Student: The target is a DUF4367 domain-containing protein from Methanomicrobiales, possibly one domain of it. Target sequence: MTCFIIISIGIAGCTSQAPSASTTSTIEPSEMILQTSEIPVNFTLVEKGDRNVSEMNEWALDHGWKKGYYAVYLNNDPGSLPGTVIEQSLSVYPTENITLIIPNTVNSWKNWTIEENNVNLTYEELTLPTIGDSSAALRVSNKTDSTQEYLITFVKKDVFQNIWTNGTATDYETAKQLAGIAAAKIK
The parent is a 66-residue minibinder. Starting binder sequence: SLEELLERIERYIALIERYKKRAKKFKNFFDFKRRIRIYERELEKVKEEYEEELEKDGDDDDDDDQ

Predicted starting complex, target first:
């Protein structure tokens, strides 16, 4: 009985046609942006567009950056001083390089903050339930104006995404919720 | 108020300067440039609001502080 099944399987390797892994996204980055109805009230879309290869840094180009999209939302209510920004940026990379992206992103943010050499800035890596296939979160707090930057950075399939916020009208729970919604759009 | 508008102006200037320093030192092209562009655009809007508010209230405060 079991030997017969194994014979069939031994022959099953006879086809060279391996099933395609679903490791690449099937929709365009512009179809993955957060919609206004998913953004907190009092934010408006102020900019969106394709990211161009001429805009990428050397690391991205060296690791095969293919294409991307971004959207920026702004809350300019008087209580948001200065105005609070939510930015979504998306990038498509070759699947063989996707595992390198989150560590590089986190290290860059840490190094940028340290090298500003500003005693009023505090860098923290935050705990995060996994979003997408791999994720990380960080916060940079500014003591001078009591504002906080949040970055939630994640990959899913061949898509790398950053959800960045800066200002007083967001918090970590909001950033996490947005990142979860954004990750669900990657197909 | 003029005071609130001035504070907004000062905060945008501080943010713009922070990202300009970052862009110069680290040559991170688009993300920093985009943020600078957005904050500069908002700064100009607030400056325009300040000038308009100044024209409305130009006769009001100097005498009261005496």
């Amino acid at each position: 009985m079991t030997c017969f099944i194994i014979i069939s399987i031994g022959i099953a390797g006879c086809t060279s046609q391996a099933p395609s892994a679903s490791t690449t996204s099937t929709i365009e980055p512009s179809e993955m942006i957060l919609q206004t109805s998913e953004i907190p009230v009092n934010f408006t879309l102020v900019e969106k567009g394709d990211r161009n290869v001429s805009e990428m840094n050397e690391w991205a180009l060296d690791h095969g950056w293919k294409k991307g999209y971004y959207a920026v939302y702004l809350n300019n209510d008087p209580g948001s001083l200065p105005g609070t920004v939510i930015e979504q940026s998306l990038s498509v990379y070759p699947t063989e390089n996707i595992t390198l992206i989150i560590p590089n992103t986190v290290n860059s943010w840490k190094n940028w903050t340290i090298e500003e050499n500003n005693v009023n800035l505090t860098y923290e890596e935050l705990t995060l339930p996994t979003i997408g296939d791999s994720s990380a979160a960080l916060r940079v707090s500014n003591k001078t104006d009591s504002t906080q930057e949040y970055l939630i950075t994640f990959v899913k399939k061949d898509v790398f995404q950053n959800i960045w916020t800066n200002g007083t009208a967001t918090d970590y729970e909001t950033a996490k919720q947005l990142a979860g919604i954004a990750a669900a759009k990657i197909k | 108020s003029l005071e609130e508008l001035l504070e907004r102006i000062e905060r945008y200037i501080a943010l713009i300067e922070r990202y300009k320093k970052r862009a110069k030192k680290f040559k991170n092209f688009f993300d920093f440039k985009r943020r600078i562009r957005i904050y500069e655009r908002e700064l100009e809007k607030v400056k325009e609001e300040y000038e308009e508010e100044l024209e409305k209230d130009g006769d009001d405060d100097d005498d009261d502080d005496q």
Every structure and outcome discussed here is a model's prediction, not a laboratory measurement. The first variant carries two mutations: R18Y in the binder's first helix and R34F in its second. How does it fare?

Tutor: It is predicted to bind worse, so the parent stays. In the parent, R18 forms salt bridges with the target's E116 and E149 and touches L121. Y18 rests on W112 and L121 instead. R34 pairs with the target's E87 and lies against Y70; F34 still touches both but has no charge to offer E87. The likely cost is the loss of positive charge facing acidic residues, though the pair can't tell us which mutation matters more.

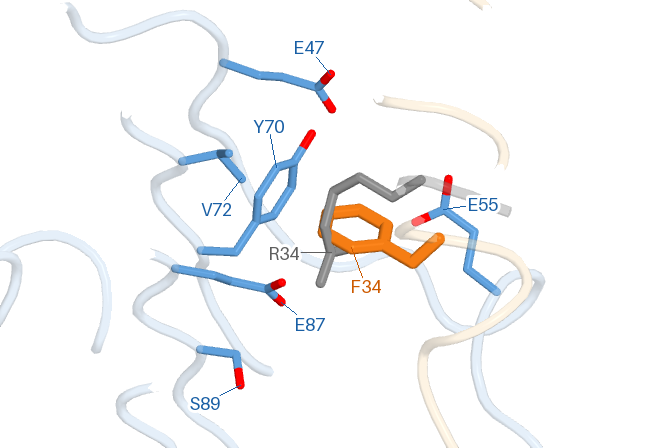
Close-up of R34F, with the old side chain in gray, the new one in orange, and the target's E47, E55, Y70, V72, E87 and S89 in blue. These views use one predicted model apiece and draw its polar contacts as dashes; the text goes by what most predictions agree on, which may be fewer bonds.

Student: Next is F26Y, in the loop between the helices. What does adding a hydroxyl do?

Tutor: The predicted effect is neutral, and the parent is kept. F26 sits against the target's W112 and E115. Y26 keeps both contacts and adds an H-bond to E115. Since the aromatic ring is retained, the new bond seems to be worth little here.

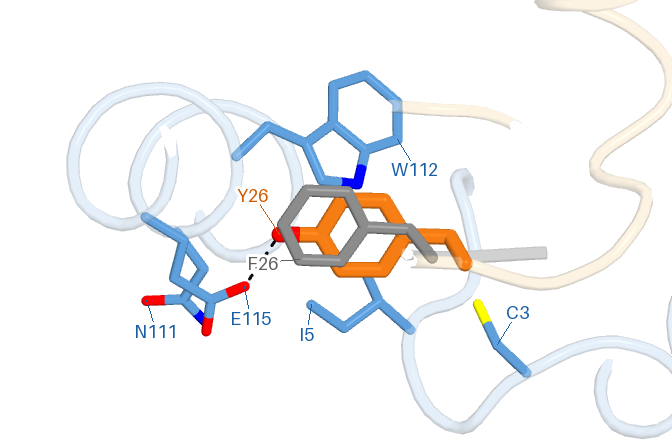
Close-up of F26Y beside the target's C3, I5, N111, W112 and E115.

Student: Y12H is in helix 1. Can histidine stand in for tyrosine there?

Tutor: The model says no: the mutation is computed to be unfavorable, and the parent is unchanged. Y12 touches the target's P82 and makes H-bonds to N76 and to the backbone of G83. H12 still touches P82, but both H-bonds disappear, as does one from the binder's R8 to the backbone of N76. Losing that polar anchoring is a plausible reason for the drop.

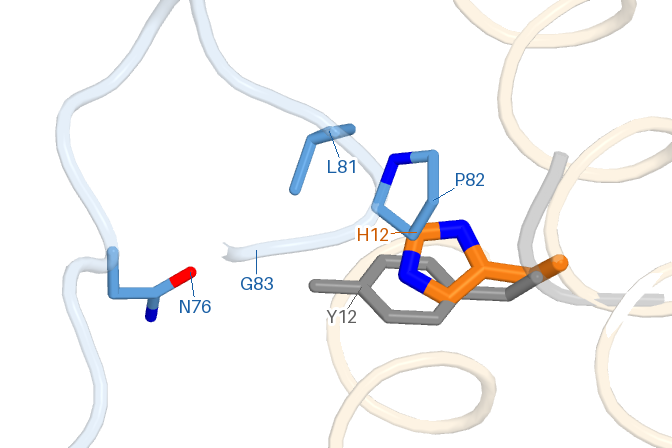
Close-up of Y12H beside the target's N76, L81, P82 and G83.

Student: Now two mutations in helix 2 together, F32Y and R34K. The second keeps the positive charge. Does the variant hold up?

Tutor: It is less likely to bind than the parent, by the model, and is not carried forward. F32 lies against the target's W112, while Y32 finds no lasting partner. K34 still touches Y70 but trades the salt bridge with E87 for one with E55. The whole binder also shifts: Y12 loses P82 and G83, R8 loses L81, and D31 ends up near E55, acid facing acid. R18 gains a salt bridge with D145 and R22 a contact with W112, apparently without making up the difference. With the pose moving and two mutations at once, neither can be blamed alone.

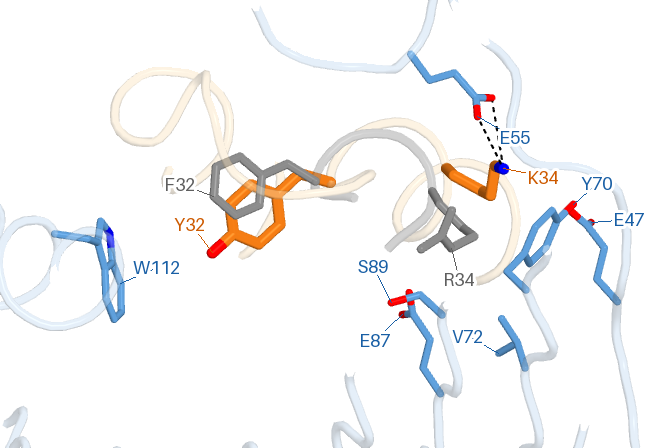
Close-up of R34K and F32Y beside the target's E47, E55, Y70, V72, E87, S89 and W112.

Student: Y39I, further along helix 2, swaps an aromatic residue for an aliphatic one. What is the result?

Tutor: This mutation is expected to reduce affinity, so we stay with the same parent. Y39 lies against the target's V85 and H-bonds to N166. I39 touches L74 instead, and the binder shifts, again costing Y12 its contacts with P82 and G83. Isoleucine has no polar group to offer N166, which probably contributes.

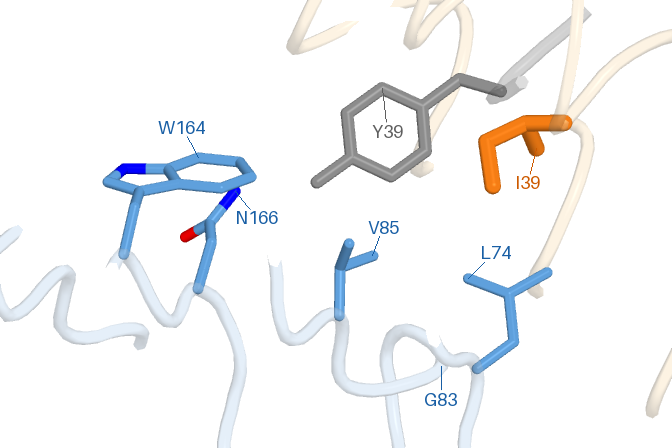
Close-up of Y39I beside the target's L74, G83, V85, W164 and N166.

Student: The next variant combines Y12I in helix 1 with F26Y in the loop. Is it better or worse than the parent?

Tutor: Worse, according to the prediction, and the parent remains. I12 loses the H-bonds to the target's N76 and the backbone of G83 and keeps only a faint contact with P82. Y26 stays against W112 and H-bonds to E115. F26Y alone was neutral, so Y12I is the likelier culprit. As with histidine, the tyrosine's H-bonds are gone.

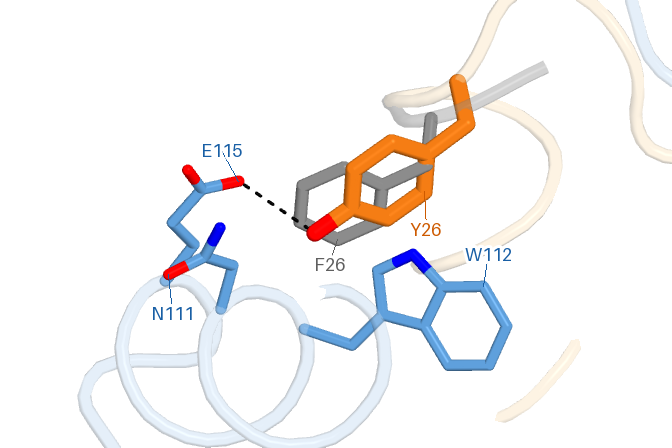
Close-up of F26Y beside the target's N111, W112 and E115.

Student: F30G is at the start of helix 2. It removes an entire aromatic side chain. What happens?

Tutor: The predicted effect is positive, and this variant becomes the new parent. F30 lies against the target's E55, whereas G30 hardly meets it. A greasy ring gains little from an acidic neighbor, so its loss may cost little. The contacts don't show where the improvement itself comes from.

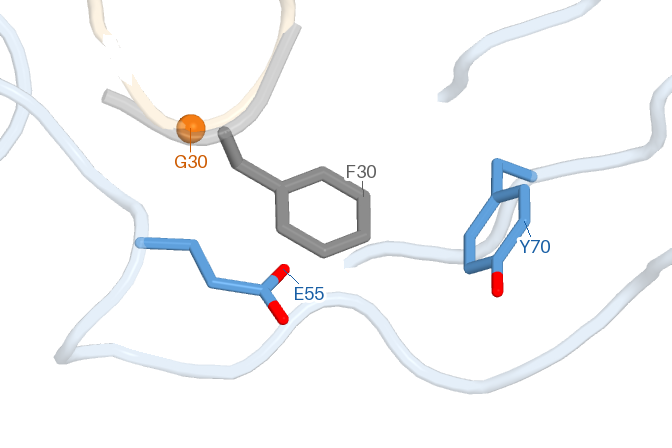
Close-up of F30G beside the target's E55 and Y70.

Student: With G30 in place, R34E reverses the charge at position 34. How does that rank?

Tutor: Far worse; the model expects a large loss of affinity, and the G30 parent stands. R34 forms a salt bridge with the target's E87, touches Y70 and has R51 nearby as a like charge. E34 does gain a salt bridge with R51 and still touches Y70, but it loses E87 and now sits close to E55, another acid. In this largely acidic pocket, a negative side chain is probably the wrong sign.

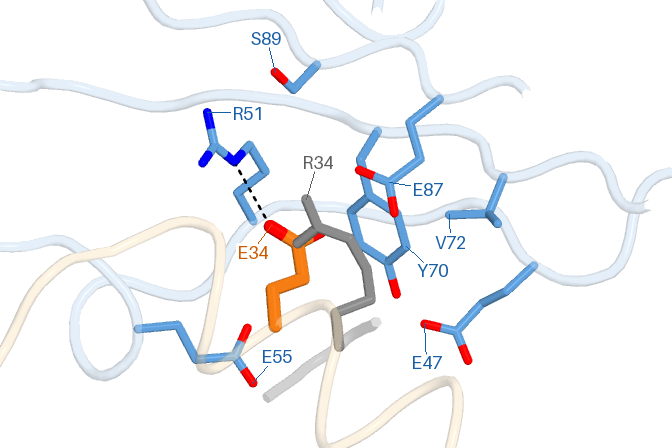
Close-up of R34E beside the target's E47, R51, E55, Y70, V72, E87 and S89.

Student: E42D, also in helix 2, keeps the charge and shortens the side chain. Does that matter?

Tutor: It appears to, since the variant is predicted to bind worse and is dropped. Yet D42 makes the same contacts as E42: it touches the target's L74 and H-bonds to N76. What vanishes is elsewhere, namely the H-bonds that the binder's R8 and Y12 make to N76. The contacts at position 42 itself don't explain the result.

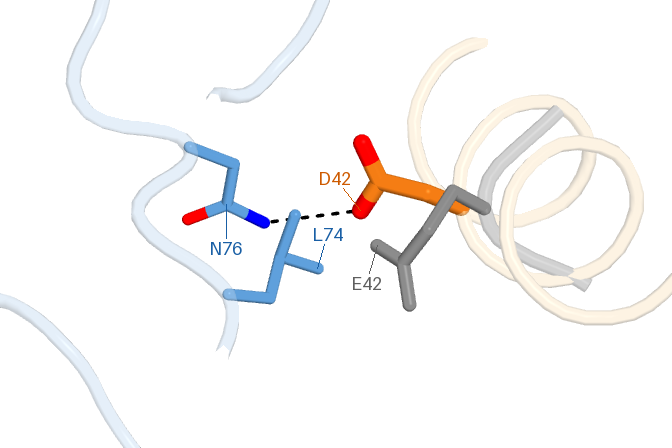
Close-up of E42D beside the target's L74 and N76.

Student: R22F in helix 1 comes together with I38A in helix 2. What does the model make of the pair?

Tutor: The pair is computed to be strongly unfavorable, and the parent is untouched. The model no longer settles on a trustworthy placement for the binder, so there are no new contacts to read. In the parent, R22 forms salt bridges with the target's E116 and E149, and I38 sits against E47 and V72. The variant gives up a positive charge near acids and greasy bulk near a valine; either loss could hurt, and the two can't be separated.

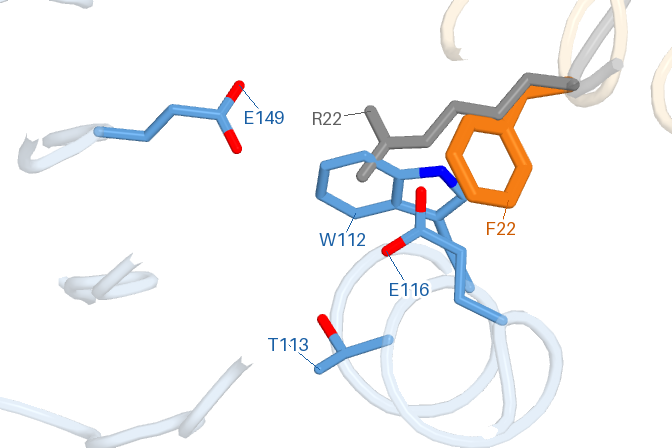
Close-up of R22F beside the target's W112, T113, E116 and E149.

Student: Back to position 42, this time with E42T. Threonine has no charge. Where does it land?

Tutor: About level with the parent, which is therefore kept. T42 still touches the target's L74 but gives up the H-bond to N76. The binder's R11 picks up a contact with D145. That H-bond from E42 is apparently not essential in the model, which makes it harder still to explain the aspartate result by N76 alone.

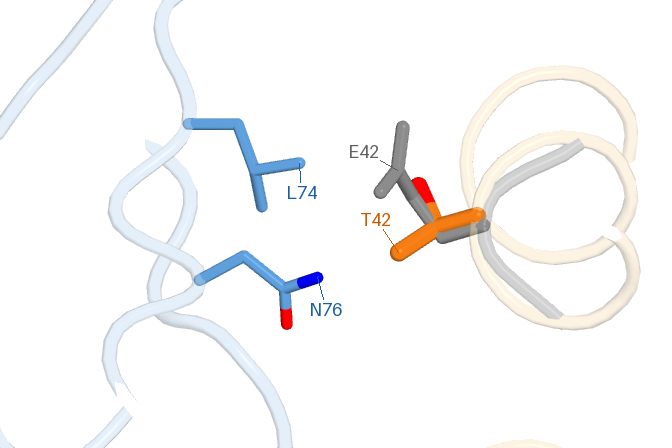
Close-up of E42T beside the target's L74 and N76.

Student: E4R and R8A, both in helix 1, add one arginine and remove another. What is the net effect?

Tutor: It is positive: the variant is more likely to bind, by the model, and becomes the new parent. E4 has no lasting contact with the target, while R4 H-bonds to the backbone of P78. R8 makes several H-bonds, to N76 and to the backbone of N76, D77 and S80, and touches L81. A8 keeps only L81, a greasy neighbor that suits a small nonpolar side chain. The contact list alone wouldn't foretell a gain, and the two mutations were not tried separately.

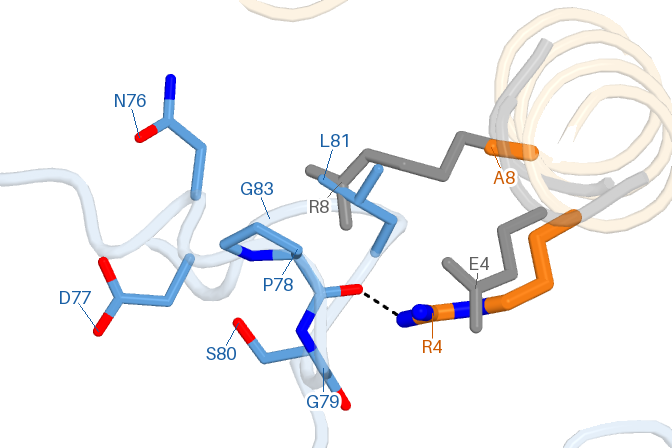
Close-up of R8A and E4R beside the target's N76, D77, P78, G79, S80, L81 and G83.

Student: N28G is in the loop. Does losing the asparagine side chain change anything?

Tutor: Hardly; the predicted effect is neutral, so the parent carries on. N28 only grazes the target's N57. G28 forms a backbone-to-backbone H-bond with N57. The asparagine side chain was probably doing little.

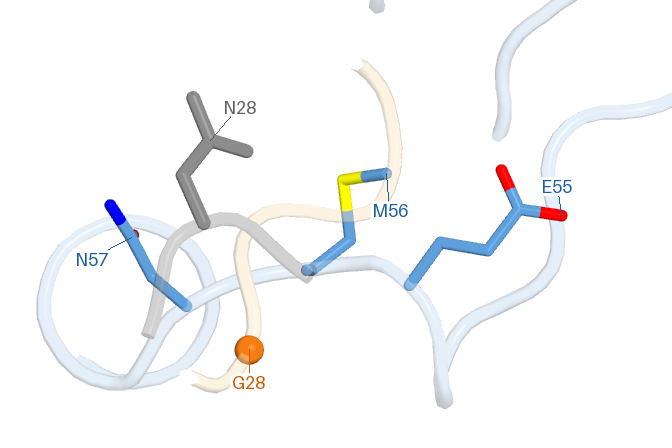
Close-up of N28G beside the target's E55, M56 and N57, with the old binder laid onto the new pose.

Student: F26D returns to the loop position where tyrosine was tried, now with a small acid. What is the verdict?

Tutor: This mutation is expected to enhance affinity, and its variant is the new parent. F26 rests on the target's W112 and E115. D26 leaves both and instead touches and H-bonds to N57, while the binder's F29 gains a contact with M56. R4 loses its H-bond to the backbone of P78, so that bond isn't needed for the gain. A polar side chain suits a polar asparagine, which may be part of the reason.

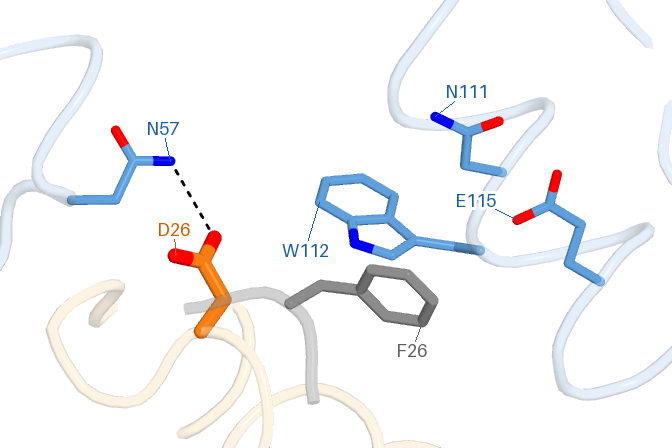
Close-up of F26D beside the target's N57, N111, W112 and E115.

Student: Two helix 1 mutations come next: E7R and Y19F. How do they do together?

Tutor: Together they are predicted to bind worse, and the D26 parent stays. E7 has no lasting contact, and R7 gains one with the target's L81. Y19 H-bonds to E149; F19, lacking the hydroxyl, can't, and lies against W164 instead. Elsewhere, Y12 and L15 lose P82, and Y39 loses its H-bond to N166. The missing hydroxyl is a reasonable suspect, but E7R was never tested alone.

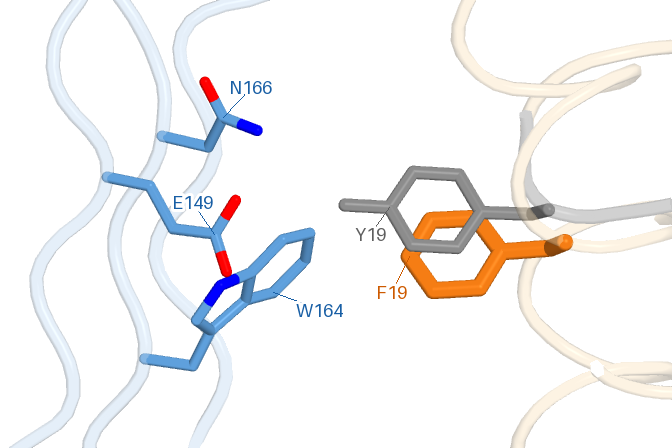
Close-up of Y19F beside the target's E149, W164 and N166.

Student: D26E lengthens the new loop acid by one carbon. Is longer better?

Tutor: Neither better nor worse, as far as the model can tell, and D26 is retained. E26 keeps the H-bond to the target's N57 and adds an H-bond and a contact with W112. Both acids reach N57, which may be why they rank alike.

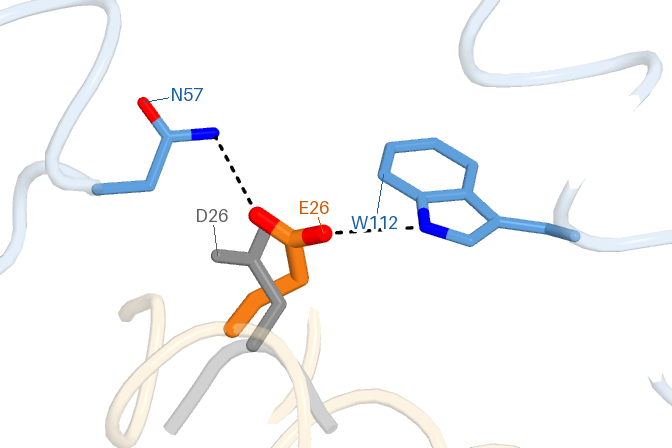
Close-up of D26E beside the target's N57 and W112.

Student: G30K puts a positive charge next to the target's E55. Does that improve on glycine?

Tutor: No, the predicted effect is negative, and G30 stays. Both residues form a backbone-to-backbone H-bond with E55, and K30 also lays its side chain against that acid. Opposite charges should attract, so the contacts don't explain the loss. They only caution that a new contact isn't always a gain.

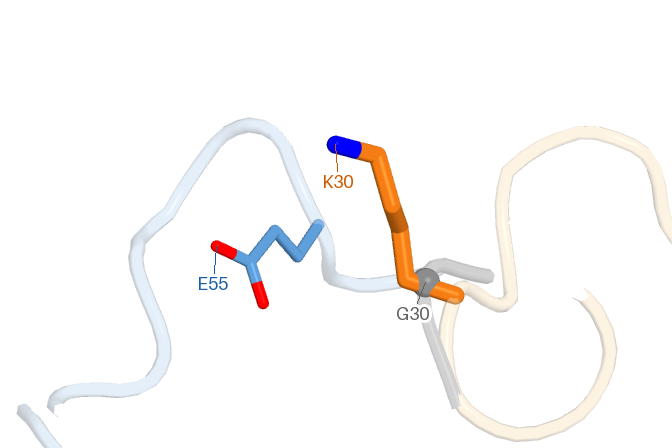
Close-up of G30K beside the target's E55.

Student: Which design is the overall best, then?

Tutor: It is the parent that now carries F30G, E4R, R8A and F26D, and it is predicted to bind far better than the starting design. Final binder sequence: SLERLLEAIERYIALIERYKKRAKKDKNFGDFKRRIRIYERELEKVKEEYEEELEKDGDDDDDDDQ

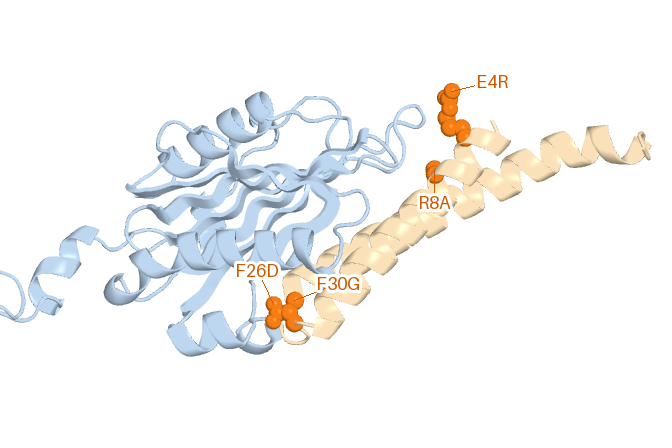
The whole final complex, with the target in pale blue, the binder in pale orange, and the side chains that differ from the start as orange spheres.

Student: What does this target want from a binder?

Tutor: The predictions favor positive charge facing its acids. R34 is the clearest case: glutamate there is far worse, and phenylalanine and lysine also lose, though each was tried alongside another mutation. R18 and R22 face E149 or W112 in the final model, and their replacements lose too, again only in pairs. R35, R37 and R41 pair with E87 and E47, but were never varied.

Tyrosines that combine a ring with a hydroxyl are also favored. Y12 serves P82 and G83, and Y39 serves V85 and N166; every replacement tried ranks worse. Y19, which H-bonds to E149, probably belongs with them. Greasy side chains at F32, near W112, and I38, near V72, look useful, with the doubt that comes from paired tests.

At position 30, glycine is favored over both phenylalanine and lysine. At 26, a short or longer acid near N57 is favored over an aromatic ring. Position 42 accepts glutamate or threonine but not aspartate, for reasons the contacts don't reveal. R4 and A8 are favored as a pair.

What to avoid, then, is negative charge at 34, loss of the tyrosine hydroxyls at 12 and 39, and bulk at 30. And don't judge a mutation by counting its contacts: several variants here gain some and are still predicted to bind worse.